# Nanobody design against an IS200/IS605 family transposase

The target is an IS200/IS605 family transposase from Bacillota.

Target sequence: MSDTEYQKNRHSCYYLKYHLVVAIKYRHPVLGIEEIRTRLLELSYRLIEEDWGCHIDNINTDLDHVHILFSATPQIQLSKLVNNYKTVTARLIRKEFPEELKPFFWKPYFWSDSYFIGTVSDVTDKMISKYIDNQGKK

Starting nanobody, numbered sequentially like the target: QVQLVESGGGLVQAGGSLRLSCAASGSISSITAMGWYRQAPGKERELVAAITWDGSFPYYADSVKGRFTISRDNAKNTVYLQMNSLKPEDTAVYYCAASSRSRFGLYWGQGTQVTVSS

Co-folded model of the target and the binder:
Amino acid sequence: MSDTEYQKNRHSCYYLKYHLVVAIKYRHPVLGIEEIRTRLLELSYRLIEEDWGCHIDNINTDLDHVHILFSATPQIQLSKLVNNYKTVTARLIRKEFPEELKPFFWKPYFWSDSYFIGTVSDVTDKMISKYIDNQGKK
Amino acid sequence: QVQLVESGGGLVQAGGSLRLSCAASGSISSITAMGWYRQAPGKERELVAAITWDGSFPYYADSVKGRFTISRDNAKNTVYLQMNSLKPEDTAVYYCAASSRSRFGLYWGQGTQVTVSS
């Protein structure tokens, strides 16, 4: 690790929040099953917070998709995070709940092939101005 | 925003039938699936049946398979739960729920009481 990367991270100021939405293949209502939903939430915290070093600000499911609001650092490669999340959660849930998934899928499916990710736009001119003003006092 | 209105609950003897209705209004084009949950006193809410919004895939909990049928009327934006061969164990408040592309979590109806006397 170079001193330049470490010092920039120790002195960097960032606000990087994302909405991630991943849907069940065919929109089948798999996440209505409580045991699957609970396990998905547990895995989501482990993967995103422990493995990827992000913070989940909010997570919720409905019958056929999960929505995750999370805060990242500048070093996170979003596509790798999302692909890892989808791959690991699908593999483990299919392994742990084969009978519960049987009515929904005839092949080893879980997530749809795509995902949505977008930024959170709640950085204000006031927040930026305060940061700039504080730099001027040095 | 989606609004859900349930109807059709009531008191029925064991072995009887009831049909629950859930009418959806508002931003219905955003709905992806609808379902019925139930909650008995002192128990957690559980999924009973669900259906994809296009009506192509119904799901049933094991406890109600063969007795309950979920269906959808596209013209009325209404989902039905036909409950046959009712048992005292089916006694609960039944809630309609909907998934949406645009909402964090489920939309919920107010609930309708179903009471099955033995």

All structures and binding effects described here are computed, and none has been measured.

## Design 1: S99I

Binder S99, in CDR3, rests against target D62 and hydrogen-bonds to the backbone of target L63. What happens when it becomes isoleucine?

Prediction: Affinity is much lower, and the model finds no reliable binding pose. Isoleucine has no hydroxyl and puts a branched hydrocarbon beside an aspartate, so this spot probably needs something small and polar. The starting nanobody remains the running best.

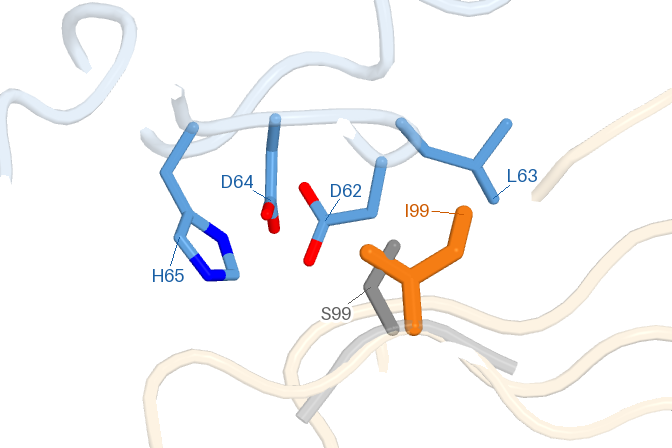
Binder mutation S99I is overlaid on the earlier pose near target D62, L63, D64 and H65, with the old side chain gray, the new one orange and target residues blue. Dashes in these pictures mark polar contacts in a single prediction; the text goes by what most predictions agree on, which may be fewer bonds.

## Design 2: M34L and S99F

Binder M34, in CDR1, only grazes target L63, while S99 meets D62 and the L63 backbone. How does the nanobody take to leucine at 34 and phenylalanine at 99?

Prediction: Binding is severely impaired, again without a dependable pose. A bulky, nonpolar residue at 99 is the likely problem, as with isoleucine, but the effect of M34L cannot be separated out. Neither mutation is kept.

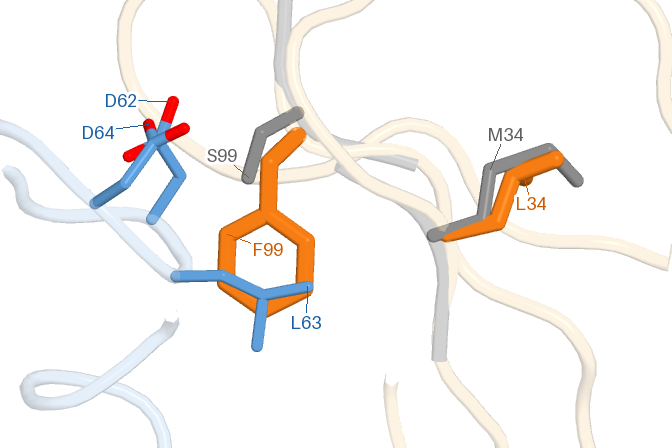
Binder mutations S99F and M34L are overlaid on the earlier pose near target D62, L63 and D64.

## Design 3: A33N

The methyl group of binder A33, in CDR1, lies against target L63. Is there a place here for the larger, polar asparagine?

Prediction: The modelled interaction gets stronger. N33 still meets L63, reaches target P29, and hydrogen-bonds to target D64 and the backbone of target R27. Its short, neutral amide seems well suited to bridging these two target loops. A33N enters the running best.

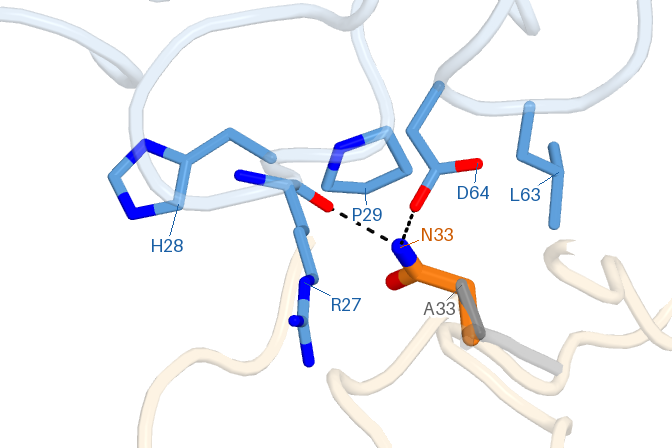
Binder mutation A33N is shown with target R27, H28, P29, L63 and D64.

## Design 4: N33R

Binder N33 now sits against target P29 and L63, bonding to D64 and the R27 backbone. What does a positively charged arginine do in its place?

Prediction: The loss is large, and no trustworthy pose emerges. Arginine could in principle pair with D64, but it is probably too long for a space that accepts alanine and asparagine, and it brings its charge toward target R27. N33 stays.

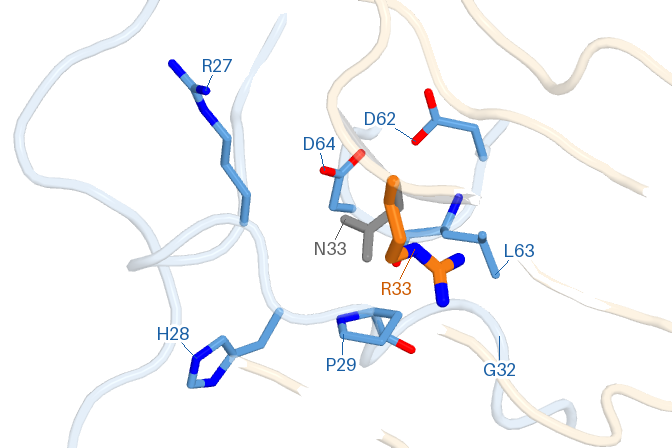
Binder mutation N33R is overlaid on the earlier pose among target R27, P29, L63, D64 and their neighbors.

## Design 5: I28V

Binder I28, in CDR1, has no lasting contact with the target. Does shortening it to valine matter?

Prediction: Affinity is essentially unchanged. V28 also stays clear of the target, and one branched hydrophobic residue can presumably stand in for the other. The running best keeps I28.

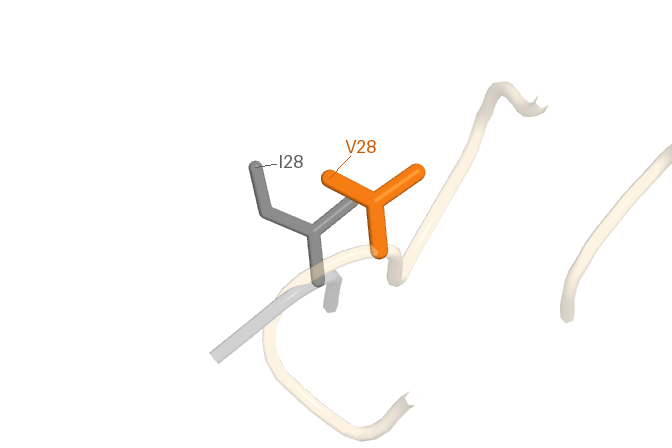
Binder mutation I28V is shown with no target residue close enough to draw.

## Design 6: T32M

Binder T32, in CDR1, leans on target R27 and hydrogen-bonds to target D64. How does a longer, flexible methionine fare?

Prediction: The modelled interaction gets far weaker, with no pose that can be trusted. Methionine cannot replace threonine's hydroxyl as a donor to D64, and its nonpolar chain probably sits poorly between charged residues. T32 is retained.

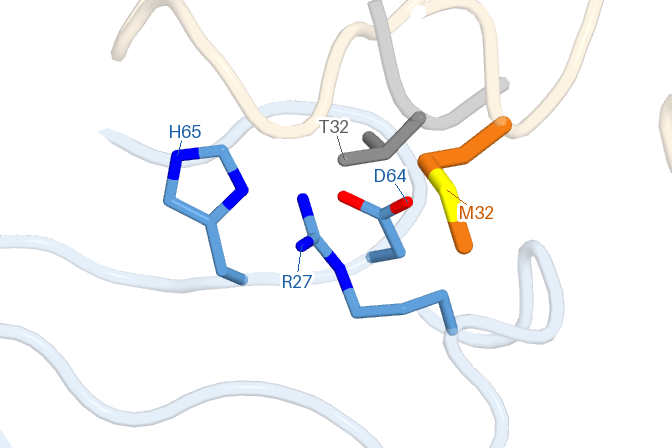
Binder mutation T32M is shown with target R27, D64 and H65.

## Design 7: P58A

Binder P58 makes no consistent target contact and lies in CDR2 between F57 and Y59, which both do. What follows from changing it to alanine?

Prediction: Affinity is higher. A58 does not engage the target either, so the contacts offer no explanation. One possibility is that removing proline's backbone constraint lets the neighboring rings settle better. P58A joins A33N in the running best.

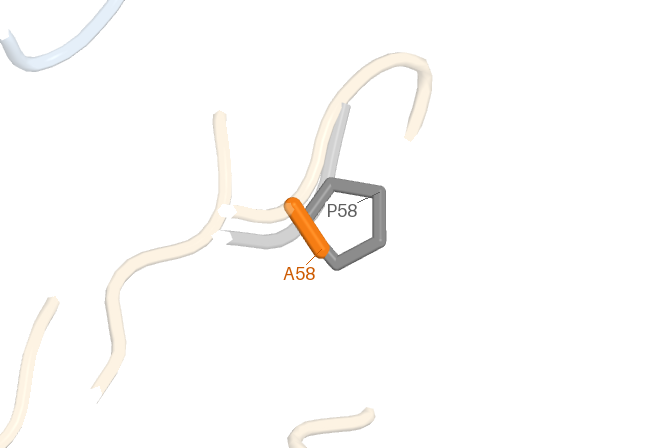
Binder mutation P58A is shown with no target residue within drawing range.

## Design 8: S100R

Binder S100, in CDR3, just brushes target D62 and H65. What is the effect of an arginine near that aspartate?

Prediction: This mutation impairs binding. R100 only skims D62 and forms no salt bridge, while binder F104 loses contact with target N58 and I59. The long side chain may shift CDR3 without gaining anything in return. S100 stays.

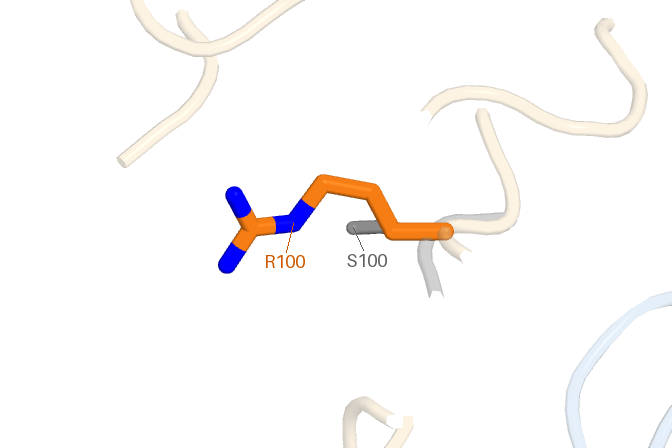
Binder mutation S100R is shown with no target residue near enough to appear.

## Design 9: Y59R and R101D

Binder Y59, in CDR2, lies against target I33, P103 and F104. Binder R101, in CDR3, is close to the like charge of target R27. What comes of putting arginine at 59 and aspartate at 101?

Prediction: The pair brings a large loss. D101 does form a salt bridge with R27, but R59 keeps only target F104, and binder T32 comes away from R27. Removing an aromatic ring from a hydrophobic patch is a plausible cause, though neither mutation is tested alone. Both are discarded.

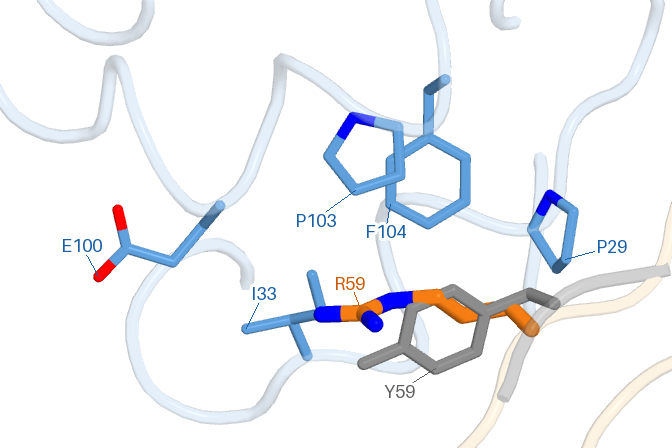
Binder mutation Y59R is shown with target P29, I33, E100, P103 and F104.

## Design 10: F57Y

Binder F57, in CDR2, nestles against target H28, P29 and F104. What difference does the added hydroxyl of tyrosine make?

Prediction: The modelled interaction gets weaker. Y57 keeps those contacts and even hydrogen-bonds to the backbone of target P103, so the contacts alone do not account for the result. Perhaps stripping water from the hydroxyl costs more than the bond returns. F57 remains.

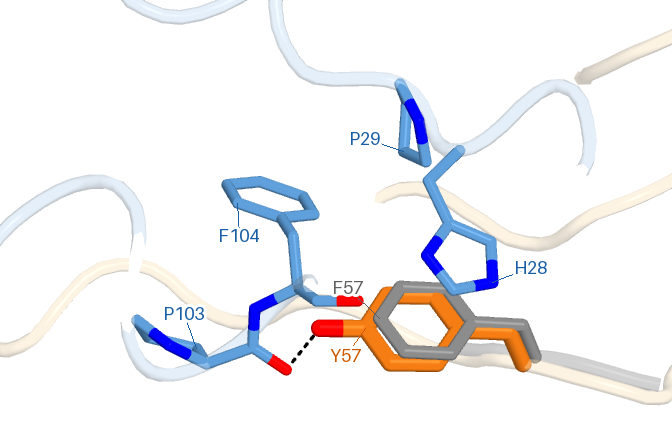
Binder mutation F57Y is shown with target H28, P29, P103 and F104.

## Design 11: R101F and R103S

In CDR3, binder R101 sits near target R27, and binder R103 makes glancing contact with target H65. How does the interface respond to phenylalanine at 101 and serine at 103?

Prediction: The result is a gain in affinity. F101 lies against H65, the backbone of S103 hydrogen-bonds to target H67, and binder T32 now reaches H65 too. Relief of the repulsion with R27 and a closer fit to the histidines may both contribute, but the credit belongs to the pair. Both mutations enter the running best.

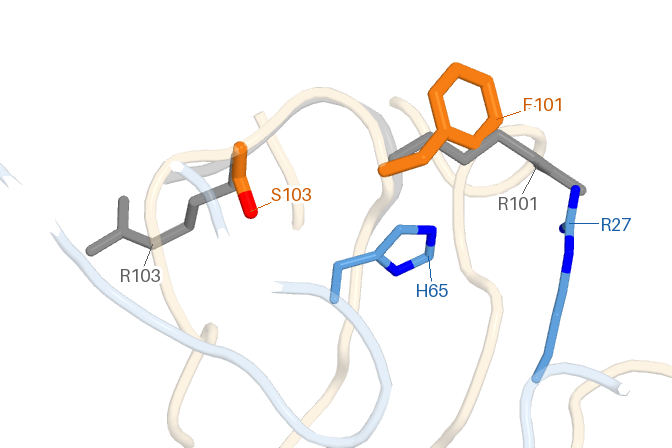
Binder mutations R101F and R103S are shown with target R27 and H65.

## Design 12: F57W

In the running best, binder F57 touches target H28, P29, P103 and F104. How does the larger ring system of tryptophan compare?

Prediction: Affinity is lower. W57 meets the same residues, but binder N33 loses its contact with P29. The extra bulk may nudge that target loop away from CDR1. As with tyrosine, enlarging the ring does not pay, and F57 is kept.

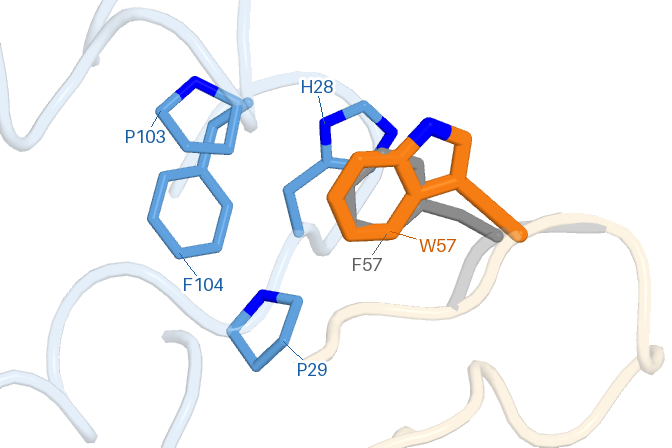
Binder mutation F57W is shown with target H28, P29, P103 and F104.

## Design 13: T32Y

Binder T32 now contacts target R27 and H65 and hydrogen-bonds to D64. What happens with tyrosine, which carries its hydroxyl on a ring?

Prediction: Binding is impaired. Y32 lies along R27 and hydrogen-bonds to it, and binder Y37 gains a bond to the backbone of target G32. However, position 32 lets go of D64 and H65, and binder N33, L47 and S103 lose their contacts with target P29, L63 and H67, respectively.

Taken with methionine, this suggests that the position needs a hydroxyl held close to the backbone, within reach of D64. T32 stays.

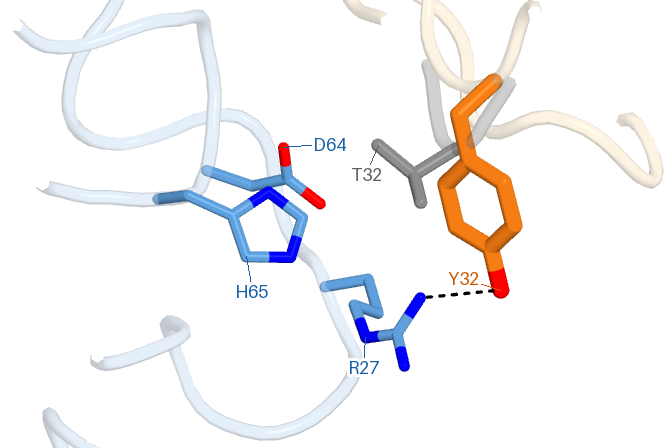
Binder mutation T32Y is shown with target R27, D64 and H65.

## Design 14: N33D and F104M

Binder N33 links target R27 and P29 with L63 and D64. Binder F104, in CDR3, covers target N58, I59, N60 and H67, and its backbone hydrogen-bonds to N60. Where do aspartate at 33 and methionine at 104 lead?

Prediction: Affinity is far lower. D33 loses asparagine's hydrogen bonds and sets a negative charge beside D64. M104 keeps the backbone bond but moves its side chain to target H19, H67 and I132, and binder L47 parts from L63. Charge repulsion and the missing ring could each be responsible. Neither mutation is carried forward.

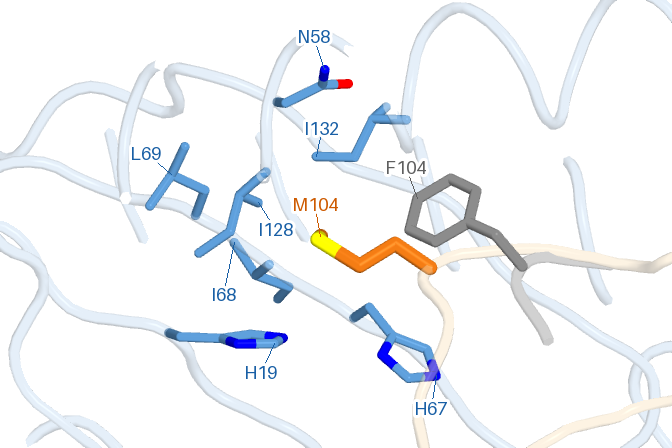
Binder mutation F104M is shown with target H19, N58, H67, I132 and nearby residues.

## Design 15: F57Q

The ring of binder F57 sits among target H28, P29, P103 and F104. What does the polar amide of glutamine do there?

Prediction: The modelled interaction weakens sharply, and no convincing pose is found. These target residues all present rings, and a flexible polar chain probably cannot supply the flat face that suits them. The running best is unchanged.

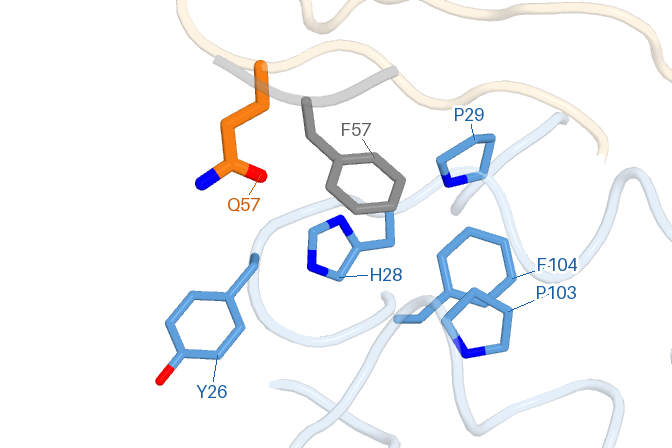
Binder mutation F57Q is shown with target Y26, H28, P29, P103 and F104.

## Design 16: G35V and L106H

Binder G35, in CDR1, is only just in contact with target L63, while binder L106, in CDR3, rests on D62 and L63. What is the result of valine at 35 with histidine at 106?

Prediction: There is a large loss, despite new contacts. V35 and binder S99 press on L63, while H106 and the binder S100 backbone hydrogen-bond to D62. Yet position 106 and binder L47 both leave L63, and binder T32 pulls away from target R27 and H65. Valine may crowd the space that receives L63, or histidine may line it poorly. Both mutations are dropped.

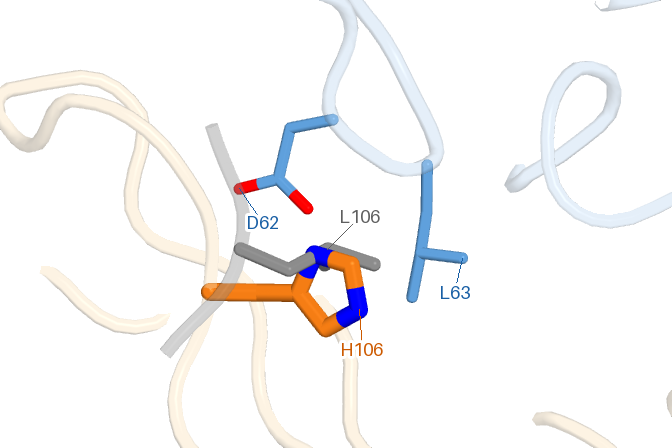
Binder mutation L106H is shown with target D62 and L63.

## Design 17: F57I and S100K

Binder F57 contacts target H28, P29, P103 and F104, and binder S100 lightly touches target D62 and H67. How do isoleucine at 57 and lysine at 100 perform together?

Prediction: Binding is greatly impaired. I57 retains only H28, suggesting that a branched aliphatic chain cannot cover the patch as a ring does. K100, like arginine before it, merely grazes D62. Either mutation could contribute, and neither is kept.

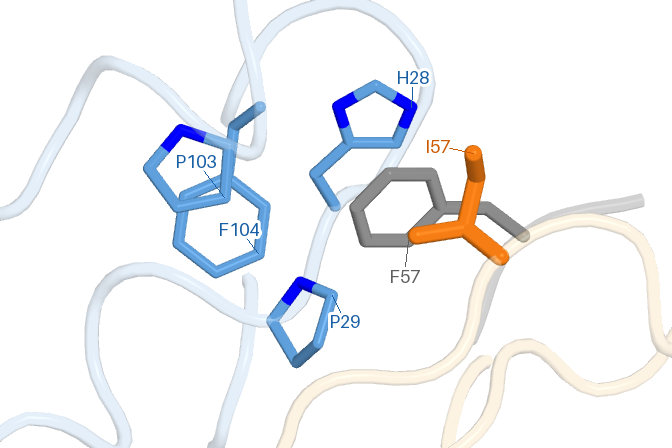
Binder mutation F57I is shown with target H28, P29, P103 and F104.

## What this target wants from a binder

The overall best is design 11, which carries A33N, P58A, R101F and R103S. Its predicted affinity is far higher than that of the starting nanobody, and its interface is modelled with confidence.

Its sequence is: QVQLVESGGGLVQAGGSLRLSCAASGSISSITNMGWYRQAPGKERELVAAITWDGSFAYYADSVKGRFTISRDNAKNTVYLQMNSLKPEDTAVYYCAASSFSSFGLYWGQGTQVTVSS

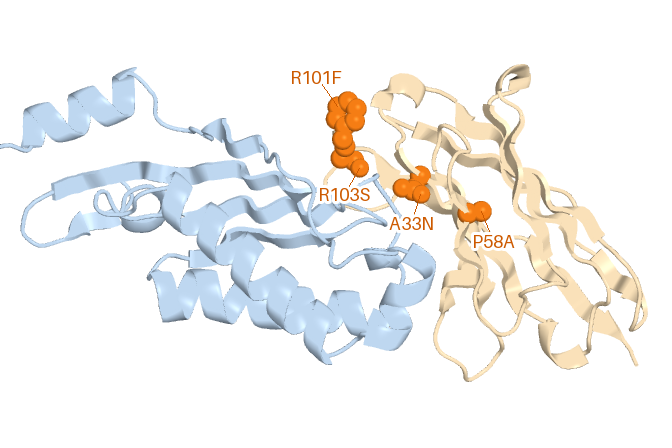
The whole final complex is shown with the target pale blue, the binder pale orange and the side chains that differ from the start as orange spheres.

Around the target loop of D62, L63 and D64, the predictions favor short, neutral hydrogen-bonding residues: threonine at binder position 32, asparagine at 33 and serine at 99. Target L63 itself is surrounded by binder L106 and the framework residues Y37 and L47, although none of these is varied alone.

On the patch formed by target H28, P29, I33, P103 and F104, the favored binder has aromatic rings at 57 and 59. Phenylalanine is preferred to both tyrosine and tryptophan at 57. Between the rings, alanine is favored over proline, though it makes no steady contact.

In CDR3, the predictions favor F101 and S103 together over the original arginines, meeting target H65 and H67. Binder F104 stays on the target strands at N58, I59, N60 and H67.

The predictions argue against bulky side chains at binder positions 32, 33 and 99, a long positive residue at 100, and removal of the ring at 57. Paired mutations also cast doubt on a negative charge at 33 and on losing the rings at 59 and 104. A new hydrogen bond or salt bridge is not enough on its own, since several designs gain one and still have lower predicted affinity.